Minibinder variants against an Actinomycetes Asp23 family protein

The starting design is a 71-residue minibinder that rests two strands and two helices against its target, an Asp23 family protein from Actinomycetes with a cell envelope-related function. The target sequence may represent just one domain.

Target: MTAAEAAEKIVGALESVDGLRPATWPVERTAAAVDLSPEVVRIRLIATRLPIPPLLDRATEVVRPVLAGTEWANARLRLVVTDLDGAAFA

Starting design: NRNEQDELGGKTFSLYPVFLLMYLRLRELIGKEASFAAKRRVGAELIAQVFGVPHRELLEYFLAHVKEMDQ

In silico complex, binder last:
């Protein structure tokens, strides 16, 4: 599985997490929110609900199975919240 | 300096963009000229809302950033 294919699967898995979406700015492609390396898988996220920590727990739960059995299975998962949608405070 | 990132509940996230949006919300709720006591009180509410728990150390970090952003 290529890194691009893995990134698309990760983005797809994150659709199940109500309150998070992949950070697409300044790059308009959702898969670009994911950087994969053997050591670290970094995911840039926008929070649309609060509080944030439970959302990150759920994100970890859905992303880890995607990485299992791949070359990234043992990578450290780094979830980076780069923005809050103003709707989070609504 | 962890590139303004910190771990909360075993997760890594960037505090500065979150604090910036919290500051803008603070400004919306009570204005730039509100007393320090008001900023601390509303700031504590925002910390609890964003992070899910009251957190004294995070509040102090946030209030330090509020002082910088008020400049």
């Amino acid at each position: 599985m290529t890194a691009a294919e893995a990134a698309e699967k990760i983005v797809g898995a994150l659709e199940s997490v109500d309150g998070l979406r992949p950070a697409t700015w300044p790059v308009e492609r959702t898969a670009a929110a994911v950087d994969l390396s053997p050591e670290v898988v970094r995911i840039r996220l926008i929070a649309t609900r609060l509080p944030i920590p439970p959302l990150l727990d759920r994100a970890t739960e859905v992303v880890r199975p995607v990485l299992a059995g791949t070359e990234w299975a043992n990578a450290r998962l780094r979830l980076v919240v780069t923005d809050l949608d103003g709707a989070a405070f609504a | 300096n962890r590139n303004e990132q910190d771990e909360l509940g075993g997760k890594t996230f960037s505090l500065y963009p979150v604090f910036l949006l919290m500051y803008l919300r603070l400004r919306e709720l009570i204005g730039k000229e509100a007393s320090f006591a008001a900023k601390r009180r509303v700031g504590a509410e925002l910390i609890a809302q964003v992070f899910g728990v009251p957190h004294r150390e995070l509040l102090e970090y946030f209030l330090a950033h509020v002082k910088e952003m008020d400049q």

On the binder's strands, Gln5 and Thr12 meet target Arg78, Leu8 lies on target Pro53, and Lys11 and Phe13 cover target Leu56, Asp57 and Val81. The first helix runs along target Thr82 to Leu84, and both helices reach target Phe89. All structures and outcomes here are computed predictions, with no laboratory measurement behind them. Each candidate is made from and compared with the reference, the best design so far.

1. Taken together, lysine 11 to arginine and valine 50 to serine appear to strongly disfavor predicted binding. In the reference, Lys11 forms a salt bridge with target Asp57, while Val50, in the second helix, packs against target Leu50 and Phe89. The candidate cannot be placed reliably. Arginine keeps the charge, so the small, polar serine is the likelier cause, though neither mutation is isolated.

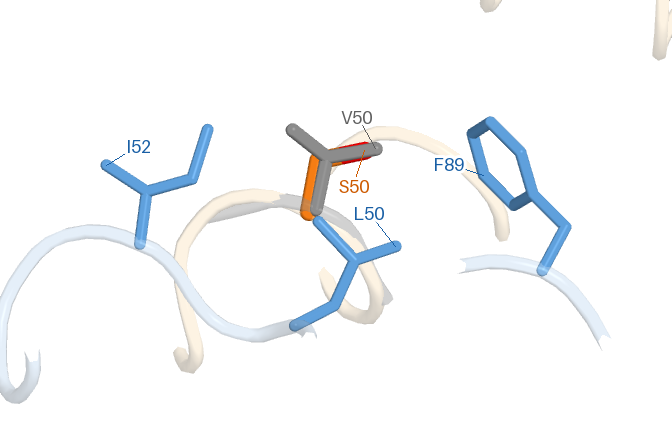
Valine 50 to serine, with the old side chain gray, the new one orange, and target Leu50, Ile52 and Phe89 blue. In every panel, a dashed line is a polar contact in that particular model; a bond that most other predictions lack is treated as absent in the text.

2. For valine 18 to leucine with arginine 25 to serine, the direction of predicted binding is steeply downward. Both sit in the first helix, where Val18 grazes target Val81 and Leu84 and Arg25 lies against target Phe89. No dependable pose emerges, and the loss cannot be divided between the mutations.

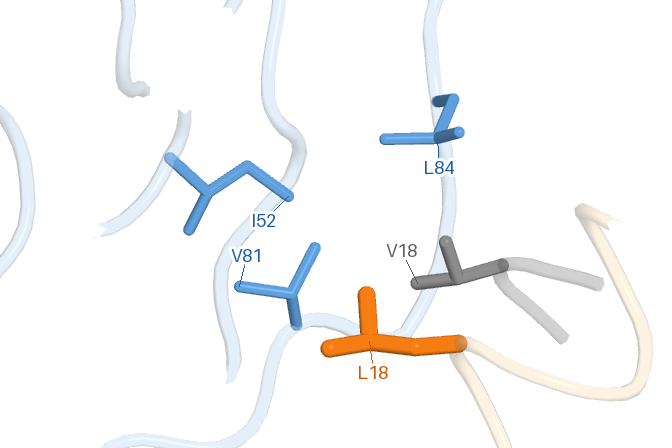
Valine 18 to leucine, beside target Ile52, Val81 and Leu84.

3. Taken alone, the valine 50 to asparagine variant is predicted to bind far less tightly than the reference. Val50 combines nonpolar packing with a backbone hydrogen bond to target Ile52. The new placement is uncertain, but a polar amide probably suits target Leu50 and Phe89 poorly, since it would shed water without finding replacement partners.

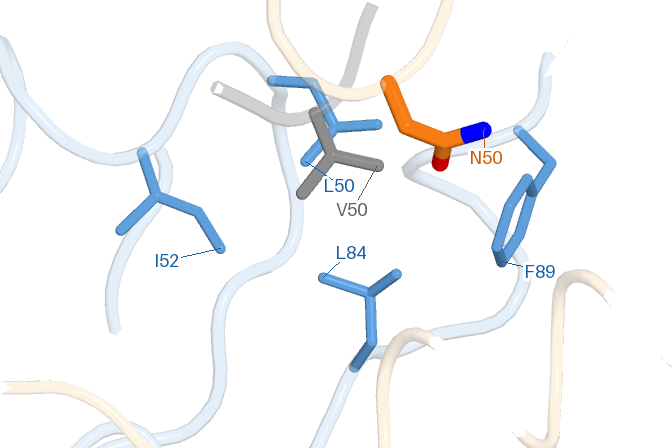
Valine 50 to asparagine, among target Leu50, Ile52, Leu84 and Phe89.

4. Arginine 25 to aspartate with glutamine 49 to tryptophan is expected to make a much looser binder. Arg25 rests on target Phe89, and Gln49, in the second helix, skims target Leu50, Pro51 and Phe89. A short acid may cover that ring poorly, or tryptophan may crowd it, but there is no trustworthy pose to decide.

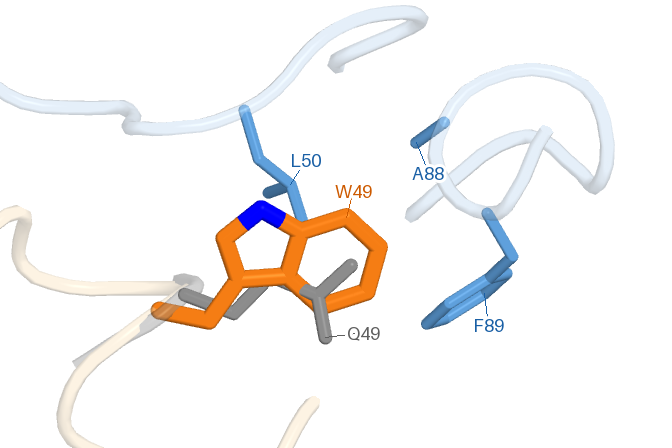
Glutamine 49 to tryptophan, near target Leu50, Ala88 and Phe89.

5. Predicted affinity after glutamine 49 to tyrosine and phenylalanine 51 to leucine stands far below that of the reference. Both original residues flank binder Val50 and touch the target only lightly, Phe51 at target Pro51 and Pro53. The candidate has no settled placement, and such faint contacts do not explain so large a loss.

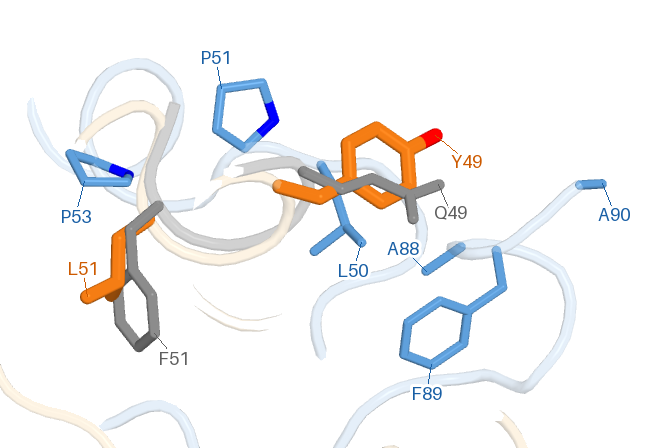
Glutamine 49 to tyrosine and phenylalanine 51 to leucine, with target Leu50, Pro51, Pro53 and Phe89.

6. As a pair, methionine 22 to alanine and leucine 46 to valine appear to disfavor modelled binding. Met22 brushes target Phe89 from the first helix, and Leu46 presses on it from the second. Shortening both may leave the ring less enclosed or loosen the binder's own packing, although no reliable pose confirms this.

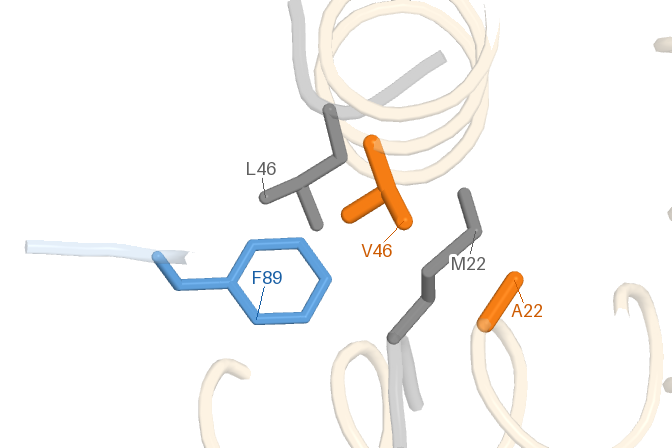
Leucine 46 to valine and methionine 22 to alanine, with target Phe89.

7. With leucine 8 to methionine and valine 50 to tryptophan, predicted binding moves in neither direction. Met8 gives up leucine's contact with target Pro53. Trp50 keeps valine's contacts and adds target Leu84. The binder shifts, gaining a backbone hydrogen bond from Thr12 to target Leu79 while losing some packing by Lys11 and Phe13. Gains and losses may cancel, and position 50 seems to accept a large hydrophobic group.

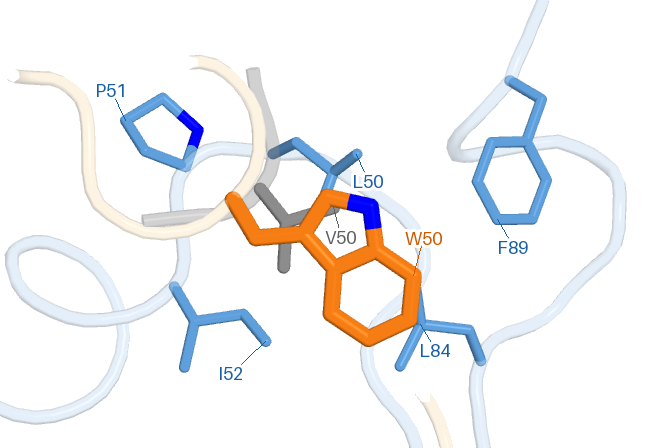
Valine 50 to tryptophan, among target Leu50, Pro51, Ile52, Leu84 and Phe89.

8. The arginine 25 to tryptophan variant is expected to bind much less tightly than the reference. An aromatic ring might seem a natural partner for target Phe89, yet the complex no longer has a well-defined arrangement. Arginine's flexible chain and positive charge may suit that ring in a way that rigid tryptophan cannot.

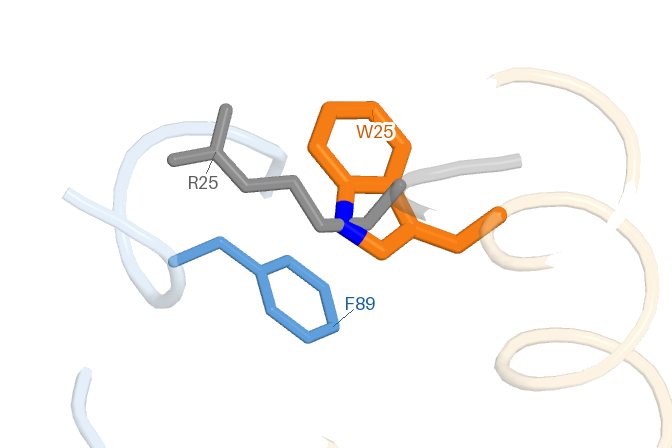
Arginine 25 to tryptophan, beside target Phe89.

9. Phenylalanine 13 to leucine with glycine 52 to methionine is predicted to give a looser binder. On the second strand, Leu13 keeps target Val81 but loses target Leu56. Met52, in a loop, adds packing against target Pro51, Pro53 and Pro54, and Lys11 reaches target Leu79. Losing the aromatic ring, or glycine's backbone freedom, may outweigh these additions.

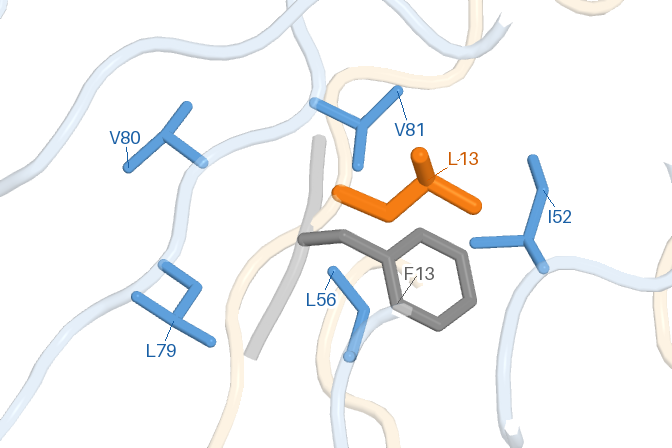
Phenylalanine 13 to leucine, with target Ile52, Leu56, Leu79 and Val81.

10. Computed affinity after leucine 21 to tryptophan stands about level with that of the reference. Leu21, in the first helix, lies against target Asp83 and Leu84. Tryptophan hydrogen bonds to target Asp83 and the Leu84 backbone and covers target Leu84 and Gly86. The extra contacts bring no clear benefit, and the starting design remains the reference.

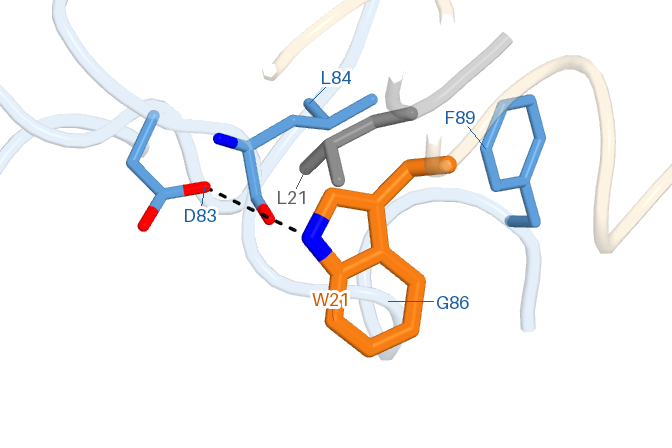
Leucine 21 to tryptophan, with target Asp83, Leu84, Gly86 and Phe89.

11. Taken on its own, lysine 11 to tyrosine appears to strongly favor predicted binding. The salt bridge to target Asp57 gives way to hydrogen bonds with that residue's side chain and backbone, and the ring lies against target Leu56, Asp57 and Leu79. Binder Thr12 gains backbone hydrogen bonds to target Leu79 and Val81, although Pro17 leaves target Thr82. Tyrosine plausibly serves both the nonpolar and polar parts of this patch, helping the binder's strand pair with the target's. This candidate becomes the reference.

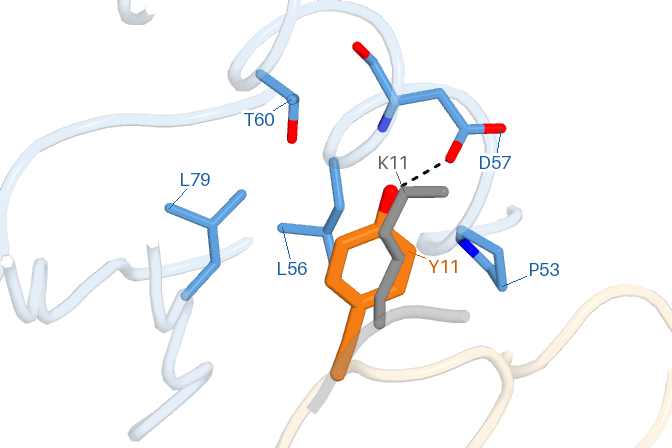
Lysine 11 to tyrosine, with target Leu56, Asp57, Thr60 and Leu79.

12. Phenylalanine 13 to proline with leucine 21 to isoleucine sends predicted binding sharply downward. Ile21 still meets target Leu84, but Pro13 loses phenylalanine's hold on target Ile52 and Val81. The binder moves, breaking the hydrogen bonds from Tyr11 to target Asp57 and from Thr12 to target Leu79. Proline, which fits strands poorly, is the more plausible cause, though it is not tested alone.

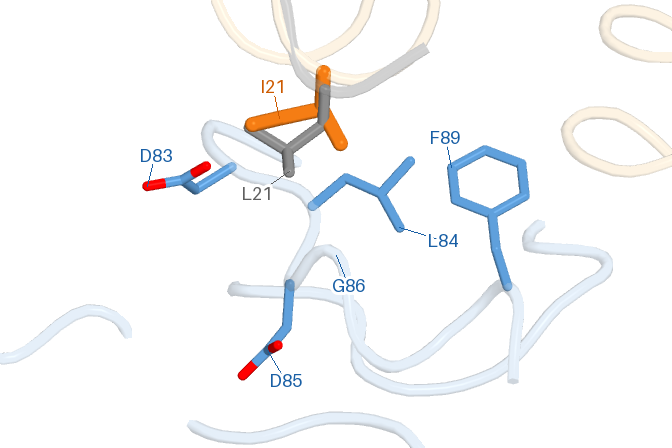
Leucine 21 to isoleucine, near target Asp83 to Gly86 and Phe89.

13. The phenylalanine 51 to arginine variant is modelled as binding far less tightly than the reference. Either side chain only grazes target Pro51 and Pro53, so local contacts do not explain the drop. Farther away, Tyr11 loses its packing on target Asp57 and its bond to that residue's backbone, and Pro17 trades target Asp83 for Thr82. Phe51 may help maintain the binder's shape.

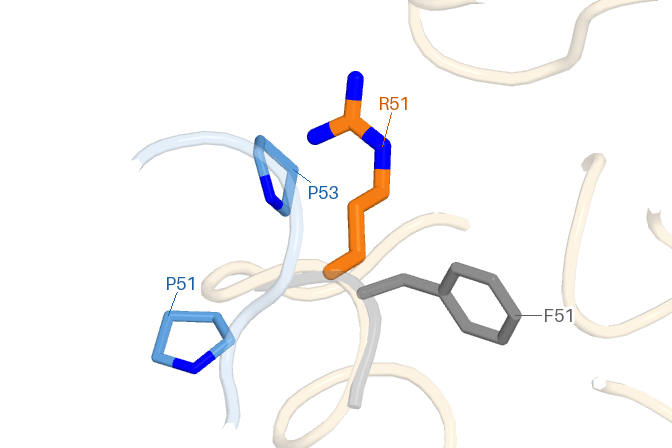
Phenylalanine 51 to arginine, beside target Pro51 and Pro53.

14. Predicted affinity after valine 18 to isoleucine stands above that of the reference. Valine scarcely reaches target Val81, Asp83 and Leu84, whereas isoleucine packs against the latter two, and binder Phe13 gains contact with target Leu56. The added carbon probably fills a small gap while preserving valine's branching near the backbone. The mutation is carried forward with Tyr11.

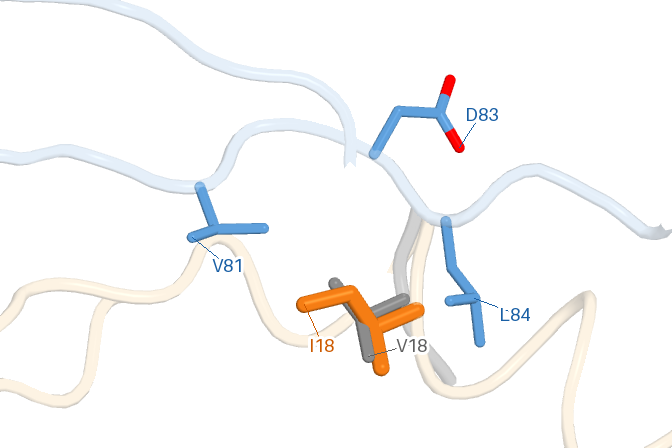
Valine 18 to isoleucine, with target Val81, Asp83 and Leu84.

15. On its own, glutamate 4 to aspartate appears neutral for predicted binding. Neither residue makes a lasting target contact from this binder loop, so shortening the side chain while keeping its charge presumably matters little. The mutation is not kept.

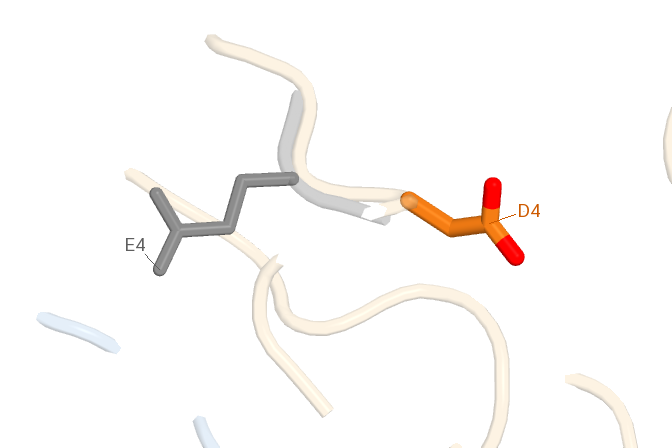
Glutamate 4 to aspartate, with the old binder laid onto the new pose and no target residue near enough to draw.

16. For aspartate 6 to phenylalanine with leucine 21 to glutamine, the direction of predicted binding is upward. Position 6, on the first strand, has no stable target contact before or after. Gln21 retains packing on target Leu84 and adds a hydrogen bond to the target Gly86 backbone, while binder Gln5 regains its bond to target Arg78. An amide plausibly suits this backbone, but an indirect effect of Phe6 cannot be excluded. Both mutations enter the reference.

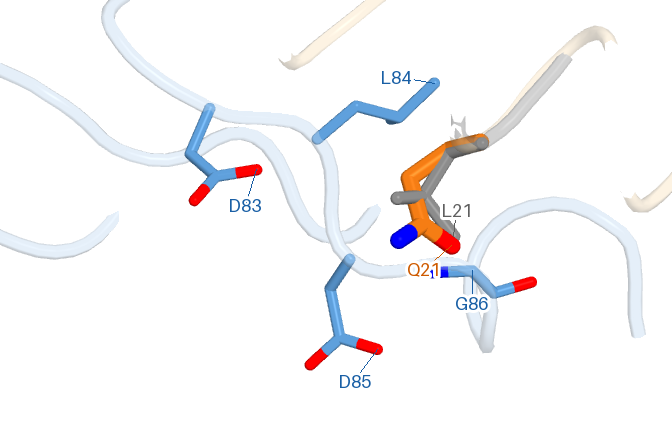
Leucine 21 to glutamine, with target Asp83, Leu84, Asp85 and Gly86.

17. The glutamine 5 to tyrosine variant is expected to bind about as tightly as the reference. The hydrogen bond to target Arg78 disappears, and tyrosine merely brushes target Val80, suggesting that this bond contributes little. The reference keeps Gln5.

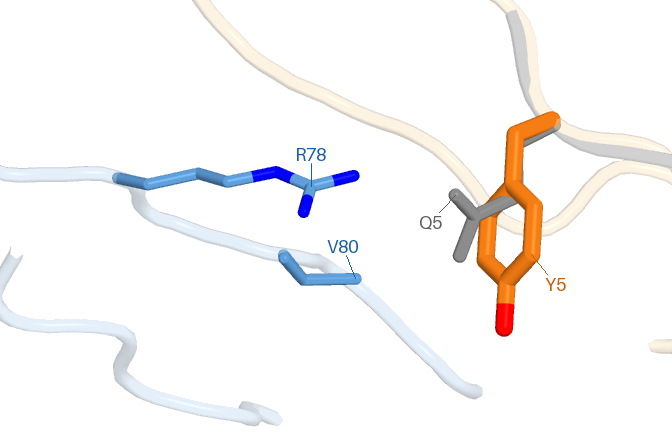
Glutamine 5 to tyrosine, near target Arg78 and Val80.

18. Threonine 12 to isoleucine likely makes the modelled binder neither tighter nor looser. Isoleucine preserves the backbone hydrogen bonds to target Leu79 and Val81 and the packing on target Val80. It also reaches target Arg78, which loses its bond to binder Gln5. Both side chains suit strands, which may explain the tie. Thr12 stays.

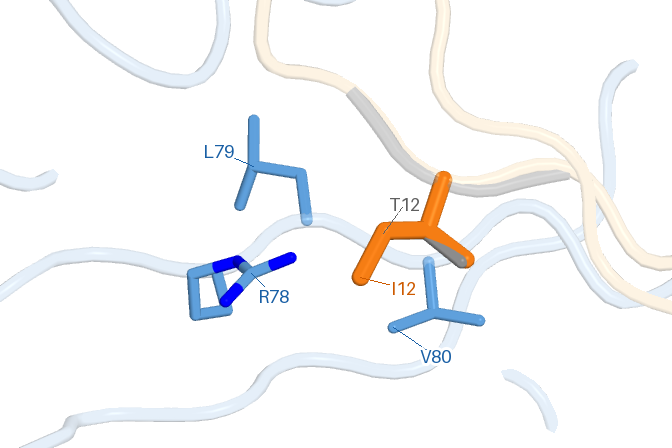
Threonine 12 to isoleucine, with target Arg78, Leu79 and Val80.

19. Computed affinity after glutamine 21 to arginine stands roughly level with that of the reference. The hydrogen bond moves from the backbone of target Gly86 to that of Leu84, and the longer chain also lies along target Asp85, Gly86 and Phe89. The cost of ordering a flexible, charged side chain may offset the broader contact. Gln21 is retained.

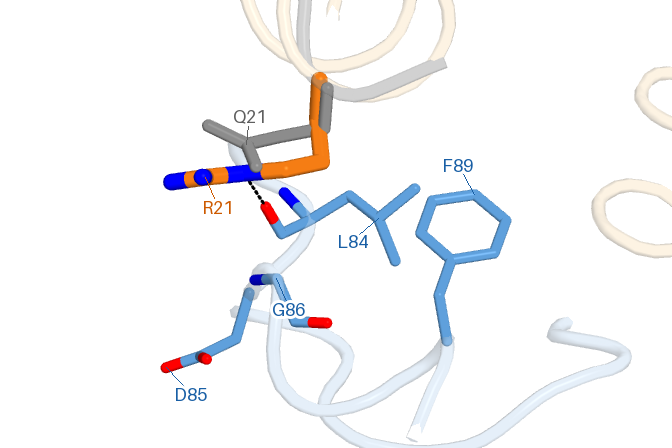
Glutamine 21 to arginine, with target Leu84, Asp85, Gly86 and Phe89.

The best design overall is candidate 16, which carries aspartate 6 to phenylalanine, lysine 11 to tyrosine, valine 18 to isoleucine and leucine 21 to glutamine. Its interface is modelled with confidence, and its predicted binding is far better than that of the starting design.

Final design: NRNEQFELGGYTFSLYPIFLQMYLRLRELIGKEASFAAKRRVGAELIAQVFGVPHRELLEYFLAHVKEMDQ

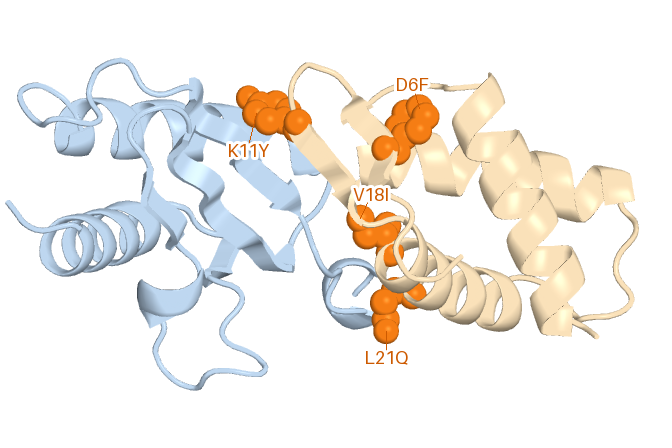
The whole final complex, with the target pale blue, the binder pale orange and the side chains that differ from the start as orange spheres.

The predictions favor a binder whose second strand pairs with target Leu79 to Val81, here through the backbones of Thr12 and Ser14. Tyrosine at binder position 11 gives the largest gain, offering a ring to target Leu56 and Leu79 and a hydroxyl to target Asp57. Position 12 accepts threonine or isoleucine, and phenylalanine at 13 spans target Ile52, Leu56 and Val81.

Around target Leu84, the predictions favor isoleucine at binder position 18. Position 21 is more tolerant, with glutamine (introduced alongside Phe6) and arginine faring alike, each bonding to the target backbone. Around target Leu50 and Phe89, the preferred binder keeps Arg25, Leu46 and a hydrophobic residue at 50, whose backbone bonds to target Ile52.

The clearest things to avoid in the binder are asparagine at 50, tryptophan at 25 and arginine at 51, each very costly to predicted binding by itself. Paired mutations also caution against leucine or proline at 13 and against shortening the side chains around target Phe89. Added contacts alone are a poor guide, since several candidates gain them with no rise in predicted affinity.